A nanobody against a bacterial DUF4258 domain-containing protein

The site on this bacterial DUF4258 domain-containing protein mixes aromatic and aliphatic side chains with charged and polar groups. Burying the oily parts is favorable, but each polar group stripped of water needs a new partner, and a binder has to manage both at once. All structures and binding outcomes here are computed, not measured.

Target sequence: MSKIGVHPRVARRHPEVTPEDVAAAMRGMISYRQRPTGEWLAVGLDGRGRLIELVYQYDEEDDFFFVFHGMTPPSGKTLRELGLER

Starting nanobody (VHH): DVQLVESGGGLVQPGGSLRLSCAASGFTFRAHVLGWFRQAPGKEREFIGAILLMFGNTYYADSEQGRFTISRDNSKNTLYLQMNSLRPEDTAVYYCAKYEEGNGPFTSASSYDYWGQGTLVTVSS

The predicted pose of the binder on its target:
């Protein structure tokens, strides 16, 4: 199964988003894209039903997702970038 | 080129079961999201469910009430839709589709850029 790692800065910057919330939102992803700079942007639903904005890298060889940004609610820029703002 | 080919449709009696297949090629199967949709005559395409192939997690439309199950076989690059307790209102052309990155939520047909040709399911006595 794919592994999810969460950078400690996520909770430091956004205490309302725990590593467990990030993991849940990654598995509850509803939209994603890869940015031109290589990182992935996504929005997912966590175990409490909140939309979490996520930025991560994917290591295909190790099947490992490393999340270094997570916040709620998603920014307007993120929603536009993912086609979630209509 | 991305190709999605549905198969397994046919005539089935009410209460019956059917398993649809979607053979995928032209992309890295495990890196994407695939969805199942259906279109009844005169209606728009309706979301049935989707799978995050990268995690194996599945989503289902609320209306399906647990009758349908999405699964996959990574070794065959194939997506499945198991349909149980079929009803006449399930009669439709069934499509699999590949999600277009950044084009909205997985639950919207407009978020998908590649579609199979469809397979017809008819539920009738």
């Amino acid at each position: 199964m794919s592994k999810i790692g969460v950078h400690p800065r996520v909770a430091r910057r956004h205490p309302e988003v725990t590593p467990e919330d990030v993991a849940a939102a990654m598995r509850g992803m509803i939209s994603y894209r890869q940015r031109p700079t290589g990182e992935w942007l996504a929005v997912g639903l966590d175990g409490r039903g909140r939309l979490i904005e996520l930025v991560y890298q994917y290591d295909e060889e190790d099947d490992f997702f490393f999340v270094f940004h997570g916040m709620t609610p998603p920014s307007g820029k993120t929603l536009r970038e993912l086609g979630l703002e209509r | 080129d991305v190709q999605l080919v549905e198969s397994g449709g046919g005539l089935v009696q009410p209460g019956g079961s059917l398993r649809l297949s979607c053979a995928a090629s032209g992309f890295t199967f495990r890196a994407h999201v695939l969805g199942w949709f259906r279109q009844a005559p005169g209606k728009e395409r309706e979301f049935i469910g989707a799978i995050l192939l990268m995690f194996g997690n599945t989503y289902y439309a609320d209306s399906e009430q647990g009758r349908f199950t999405i699964s996959r076989d990574n070794s065959k690059n194939t997506l499945y839709l198991q349909m149980n307790s079929l009803r006449p209102e399930d009669t439709a052309v069934y499509y699999c589709a590949k999600y277009e990155e950044g084009n909205g939520p997985f639950t919207s047909a407009s978020s998908y850029d590649y579609w199979g040709q469809g397979t017809l399911v008819t539920v009738s006595s």

Numbering runs sequentially along each chain and follows no antibody scheme. Each step mutates the parent sequence, meaning the best nanobody so far. The starting design has no reliably predicted position on the target.

Step 1. I'd call Ala31Leu with Phe55Ser a loser for predicted binding. The pair enlarges a side chain in CDR1 and removes an aromatic ring from CDR2. Neither parent nor variant docks convincingly, so I cannot assign the loss to a contact or to either mutation.

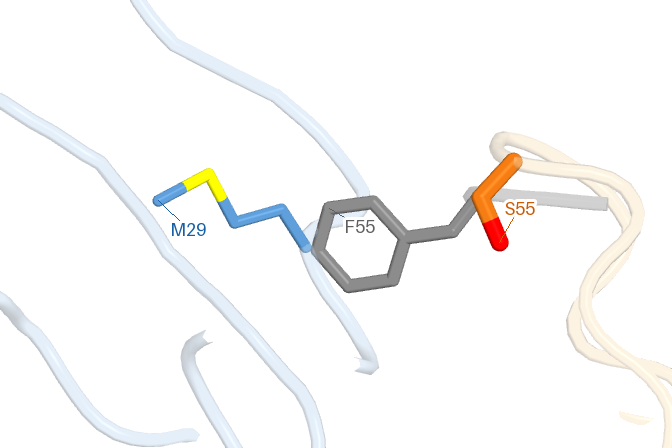
Phe55Ser near target Met29, with the old binder laid onto the new pose; old side chains are gray, new ones orange and target residues blue. These views use one predicted model apiece and draw its polar contacts as dashes; only those that persist from model to model count as bonds in the text.

Step 2. For the Ala31Val variant, predicted binding stays about the same. A small branched side chain in CDR1 leaves the docking unresolved, and the parent sequence keeps alanine.

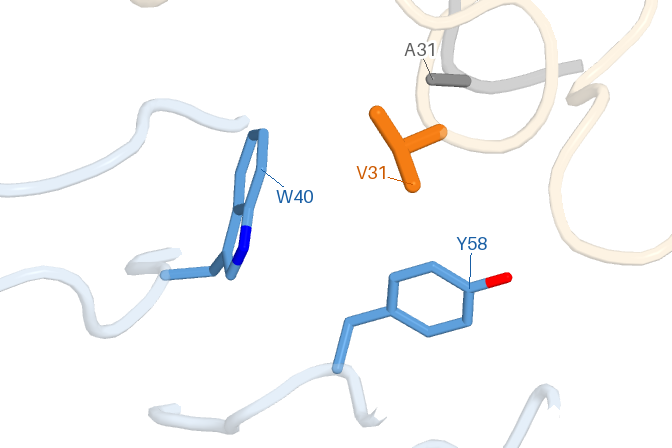
Ala31Val beside target Trp40 and Tyr58.

Step 3. Scoring Gly102Val gives a computed verdict of detrimental. Valine restricts the backbone more than glycine does, which may hinder CDR3, though there are no trustworthy contacts to confirm that. Glycine stays.

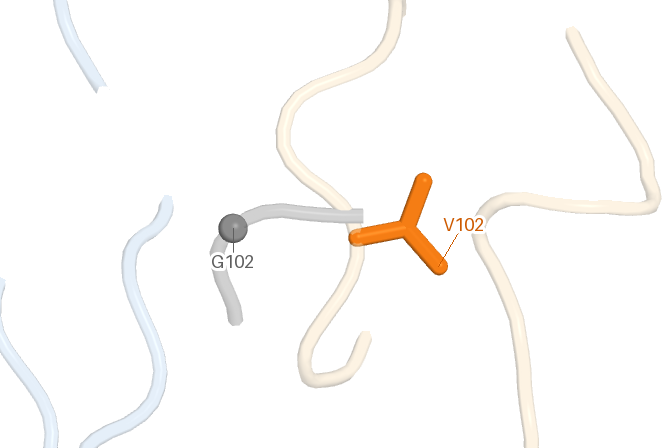
Gly102Val, with the old binder laid onto the new pose and no target residue close enough to draw.

Step 4. I'd call Tyr99Phe neutral for modelled binding. This CDR3 mutation keeps the ring and removes the hydroxyl. With neither version settled on the target, the tie says little about the hydroxyl's role in a formed interface. Tyrosine stays.

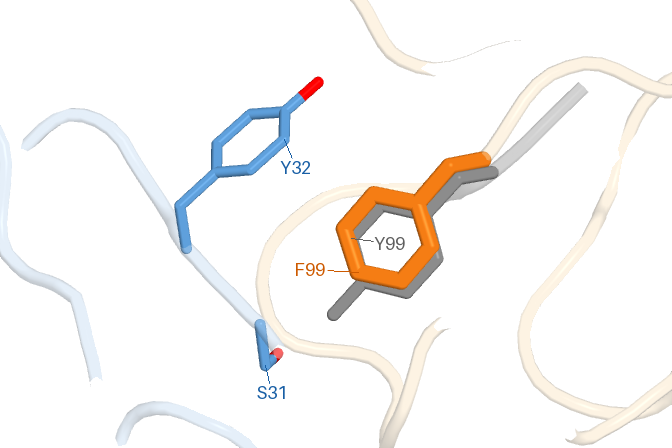
Tyr99Phe beside target Ser31 and Tyr32.

Step 5. For the Gly102Ile variant, binding is expected to deteriorate. Placement remains uncertain, but two beta-branched residues now lose at the same position, suggesting that the loop needs glycine's small size or flexibility. The parent sequence is unchanged.

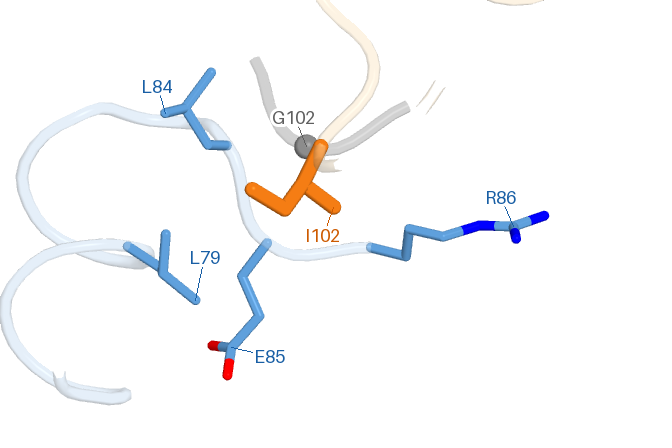
Gly102Ile near target Leu79, Leu84, Glu85 and Arg86, with the old binder laid onto the new pose.

Step 6. Met54Ser with Phe55Val scores as detrimental in the prediction. Both mutations shrink hydrophobic side chains in CDR2. Lost nonpolar surface is a plausible cause, as in step 1, but no dependable complex exists to check it against. The starting design remains the parent.

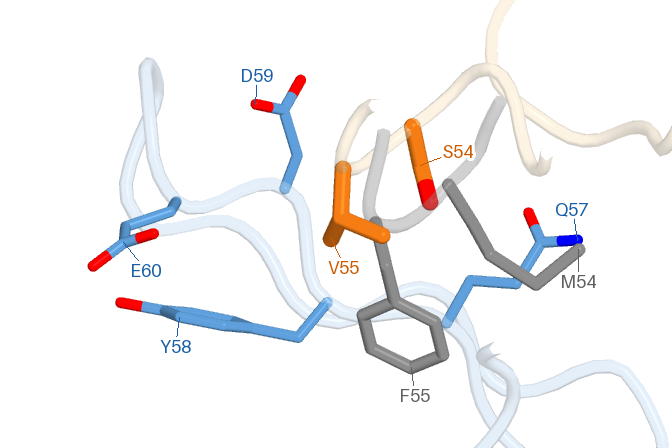
Met54Ser and Phe55Val near target Gln57, Tyr58, Asp59 and Glu60, with the old binder laid onto the new pose.

Step 7. I'd call Leu52Arg with Glu101Gln a winner for predicted binding. A defined interface appears where there was none. In CDR2, Arg52 lies against target Met29 and hydrogen bonds to target Tyr56. In CDR3, Gln101 rests on target Tyr32 and Arg33 and hydrogen bonds to the backbone of target Gln34.

Both new residues offer an aliphatic stem for packing and a tip that can donate hydrogen bonds, which plausibly suits this mixed surface. Their contributions cannot be separated here. Both enter the parent sequence.

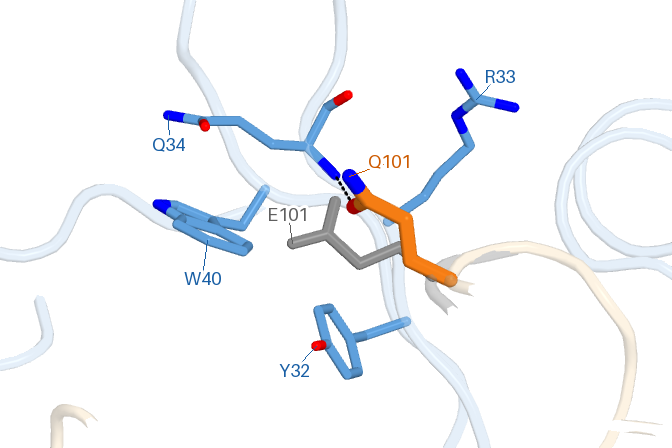
Glu101Gln beside target Tyr32, Arg33, Gln34 and Trp40.

Step 8. For the Gln101Asn and Phe106Leu variant, predicted binding deteriorates sharply, and the defined docking is lost. In the parent, binder Gln101 reaches the backbone of target Gln34, while binder Phe106 covers target Met29 through Tyr32 and shares a backbone hydrogen bond with target Ile30. Asparagine is one carbon shorter and leucine lacks a flat ring, so either could spoil the fit. Neither is kept.

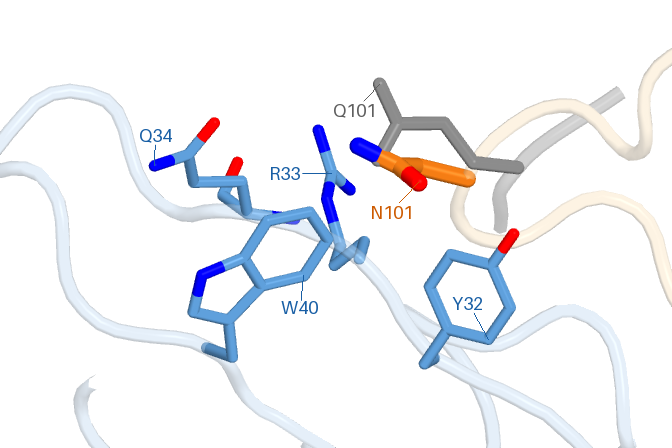
Gln101Asn beside target Tyr32, Arg33, Gln34 and Trp40.

Step 9. The computed verdict on Tyr99Ser is detrimental. Binder Tyr99 hydrogen bonds to target Ser31 and leans on target Tyr32, whereas the variant cannot be placed reliably. Serine retains a hydroxyl but probably lacks the reach and packing surface that the ring supplies. Tyrosine stays.

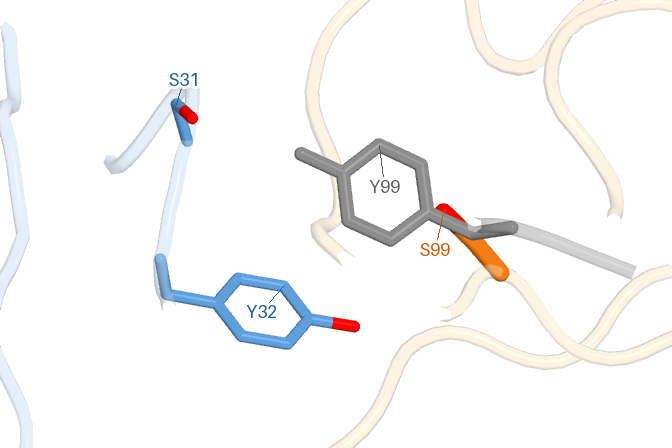
Tyr99Ser beside target Ser31 and Tyr32.

Step 10. I'd call Phe55Tyr a heavy loser for modelled binding. Binder Phe55 sits against target Tyr58 and Phe65, and adding a single hydroxyl leaves no convincing complex. I infer that the oxygen either crowds its neighbors or is buried without a partner. The parent keeps phenylalanine.

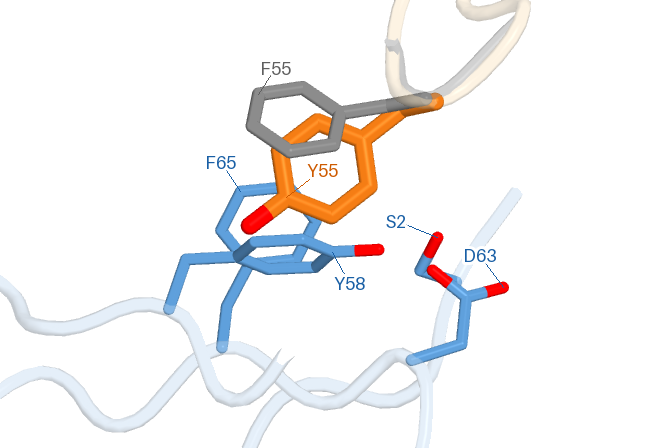
Phe55Tyr near target Ser2, Tyr58, Asp63 and Phe65, with the variant laid onto the parent's pose.

Step 11. For Phe55Tyr combined with Phe106Trp, binding is expected to fall steeply. The parent's rings meet target Tyr58 and Phe65 from CDR2 and target Met29 through Tyr32 from CDR3; the variant has no settled position. Phe55Tyr is already very costly alone, so the effect of tryptophan remains unknown. Both are dropped.

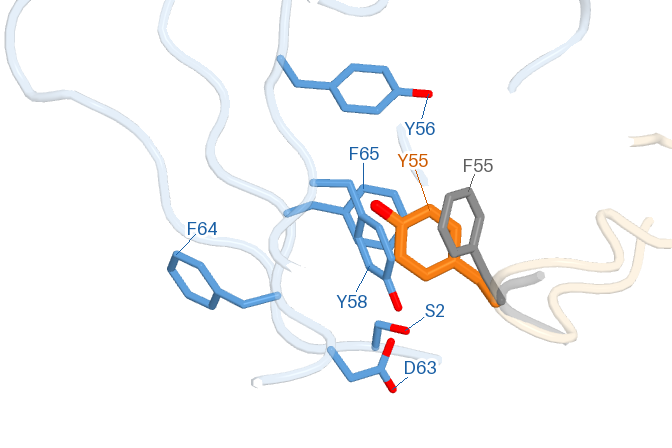
Phe55Tyr near target Tyr56, Tyr58 and Phe65, with the variant laid onto the parent's pose.

Step 12. Scoring Gly104Ser gives a predicted verdict of beneficial. The backbone of binder Gly104 hydrogen bonds to target Ser31 and to the backbone of target Leu82. Serine gives up those bonds and only grazes target Ile30, Leu82, Gly83 and Leu84.

The gains lie elsewhere. Binder His32 now meets target Tyr32, binder Arg52 bonds to the backbone of target Arg27, and the backbone of binder Asn103 takes over the bond to target Ser31. Serine may favor a loop shape that seats the whole nanobody better. It joins the parent sequence.

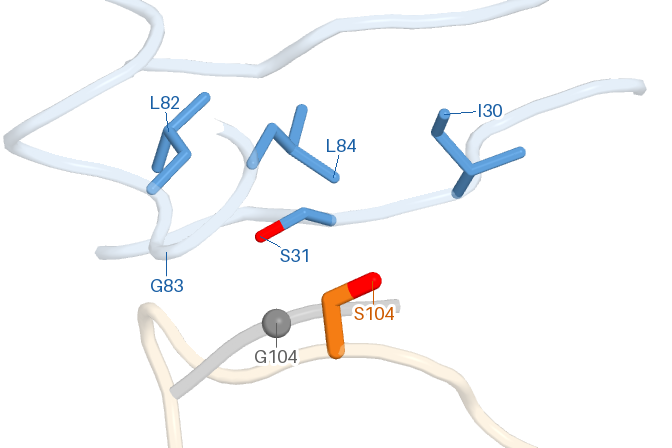
Gly104Ser beside target Ile30, Ser31, Leu82, Gly83 and Leu84.

Step 13. I'd call Arg52Thr a loser for predicted binding, by a wide margin. Binder Arg52 lies along target Gly28 and Met29 and hydrogen bonds to the backbones of target Arg27 and Met29. Threonine merely brushes the latter two, apparently too short to replace arginine as a donor to their carbonyls. A new bond from binder Tyr59 to the backbone of target Met29 does not compensate, and arginine stays.

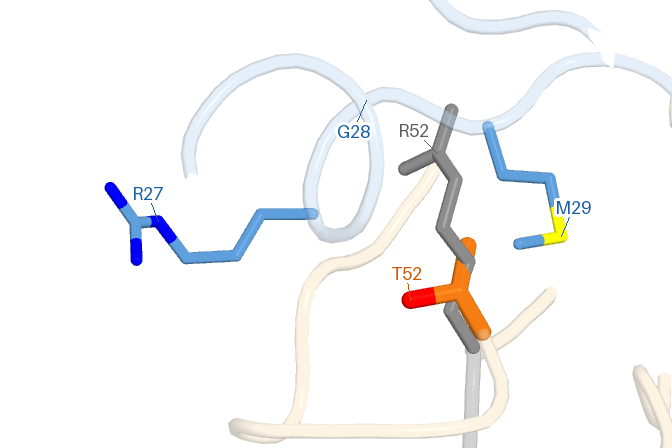
Arg52Thr beside target Arg27, Gly28 and Met29.

Step 14. For the Arg52Met and Ser104Ile variant, modelled binding worsens greatly, with no reliable docking. Methionine is long but cannot donate arginine's hydrogen bonds to the target backbone. Isoleucine adds bulk where serine only skims the target. Either could be responsible, and the parent sequence stands.

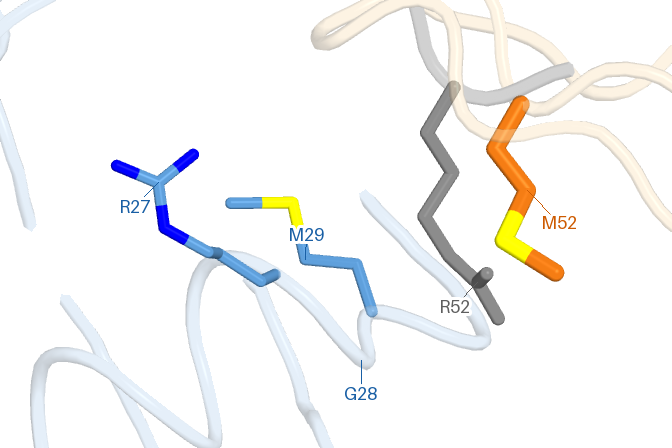
Arg52Met beside target Arg27, Gly28 and Met29.

Step 15. Asn103Thr with Ser108Leu scores as beneficial in the prediction. Binder Thr103 makes the same backbone hydrogen bond to target Ser31 as asparagine, and binder position 108 has no consistent target contact before or after. The contacts do not explain the gain, and neither CDR3 mutation can be credited alone. Both are carried forward.

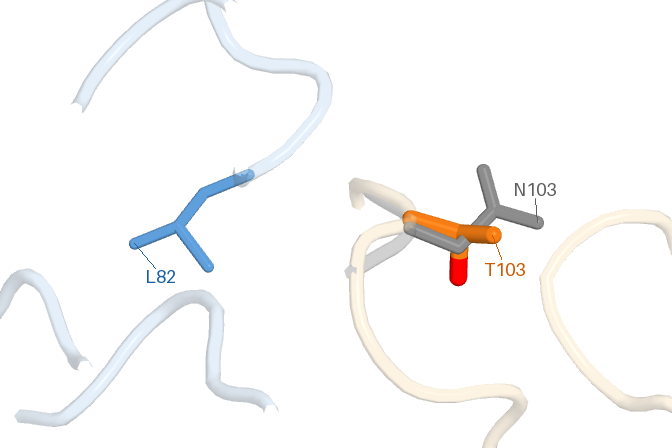
Asn103Thr beside target Leu82.

Step 16. I'd call Phe55Tyr with Gly102Asn a severe loser for computed binding. In the current parent, binder Phe55 has different neighbors than before, nestling among target Ser2, Ile4, Met26 and Arg27. Binder Gly102 pairs backbone to backbone with target Tyr32 and Gly83, an arrangement that a side chain could disturb. The variant has no dependable placement. Earlier losses at both positions make both mutations suspect, and neither is kept.

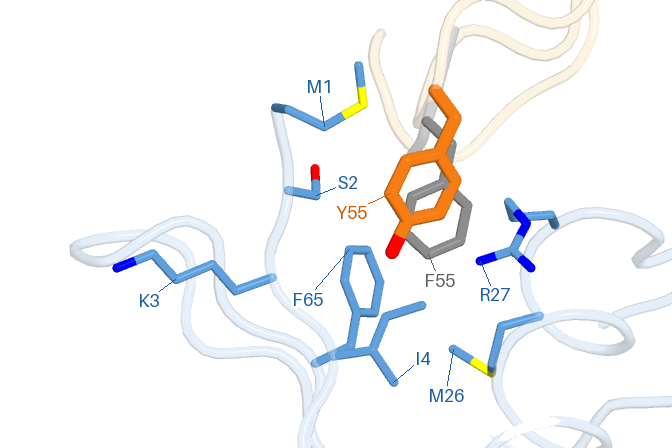
Phe55Tyr beside target Ser2, Ile4, Met26, Arg27 and Phe65.

Step 17. For the Gln101Glu and Ser104Gly variant, predicted binding deteriorates greatly. Both mutations restore starting residues. Binder Glu101 keeps glutamine's contacts with target Tyr32, Arg33 and Gln34, and binder Gly104 regains its backbone bond to target Leu82. In CDR2, however, Arg52 loses its packing against target Gly28, and Met54 parts from target Met26 and Tyr56.

As in step 12, a change in CDR3 seems to alter how CDR2 sits. The added negative charge may also cost something, but this pair does not isolate it. The parent sequence stands.

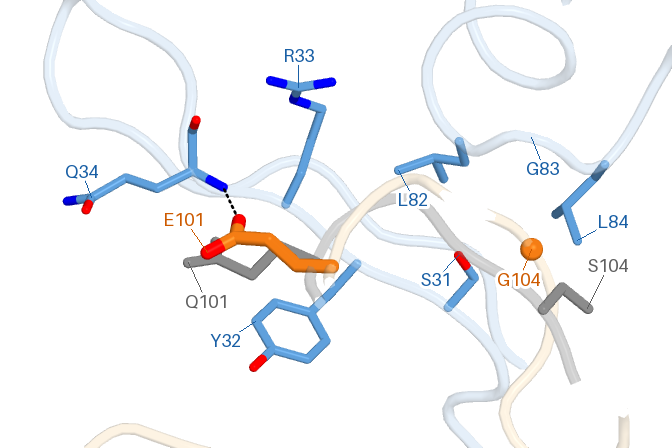
Gln101Glu and Ser104Gly beside target Ser31 through Gln34 and Leu82 through Leu84.

The best design is the one from step 15, carrying Leu52Arg, Glu101Gln, Asn103Thr, Gly104Ser and Ser108Leu. Its predicted binding is far better than that of the starting design, and its interface is modelled with confidence.

Final sequence: DVQLVESGGGLVQPGGSLRLSCAASGFTFRAHVLGWFRQAPGKEREFIGAIRLMFGNTYYADSEQGRFTISRDNSKNTLYLQMNSLRPEDTAVYYCAKYEQGTSPFTLASSYDYWGQGTLVTVSS

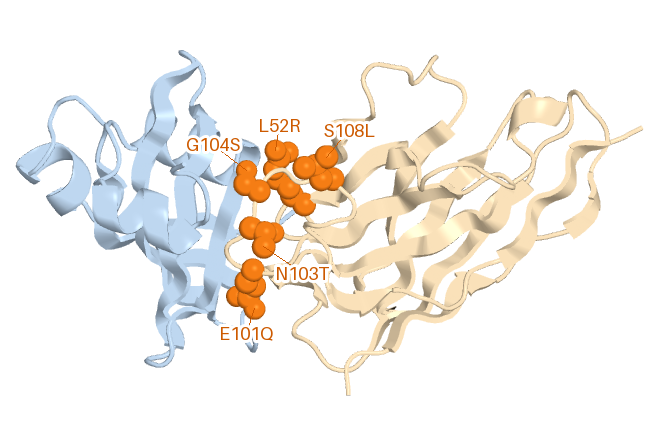
The final complex, with the target pale blue, the binder pale orange and side chains that differ from the start as orange spheres.

The predictions favor a binder that surrounds target Met29 through Gln34, particularly Tyr32, while supplying hydrogen bonds to the target backbone. In CDR3, they favor an aromatic ring at 99, glycine at 102 and serine at 104. Glutamine at 101, phenylalanine at 106 and the Thr103 and Leu108 pair are also preferred, though only on evidence from combined mutations. In CDR2, they favor arginine's long reach and donor groups at 52 and an unsubstituted phenyl ring at 55, with Met54 covering target Met26, Met29, Tyr56 and Phe65.

CDR1 completes the modelled interface with contacts that are mostly untested. Binder Thr28 hydrogen bonds to target Glu60, binder Arg30 forms a salt bridge with target Asp63, and binder Ala31, His32 and Val33 together cover target Trp40 and Tyr32.

On the binder, the predictions argue against a short side chain at 52, tyrosine at 55, loss of the ring at 99 and branched residues at 102. They also disfavor glycine at 104 despite its direct hydrogen bonds, so a mutation is best judged by how the whole interface responds.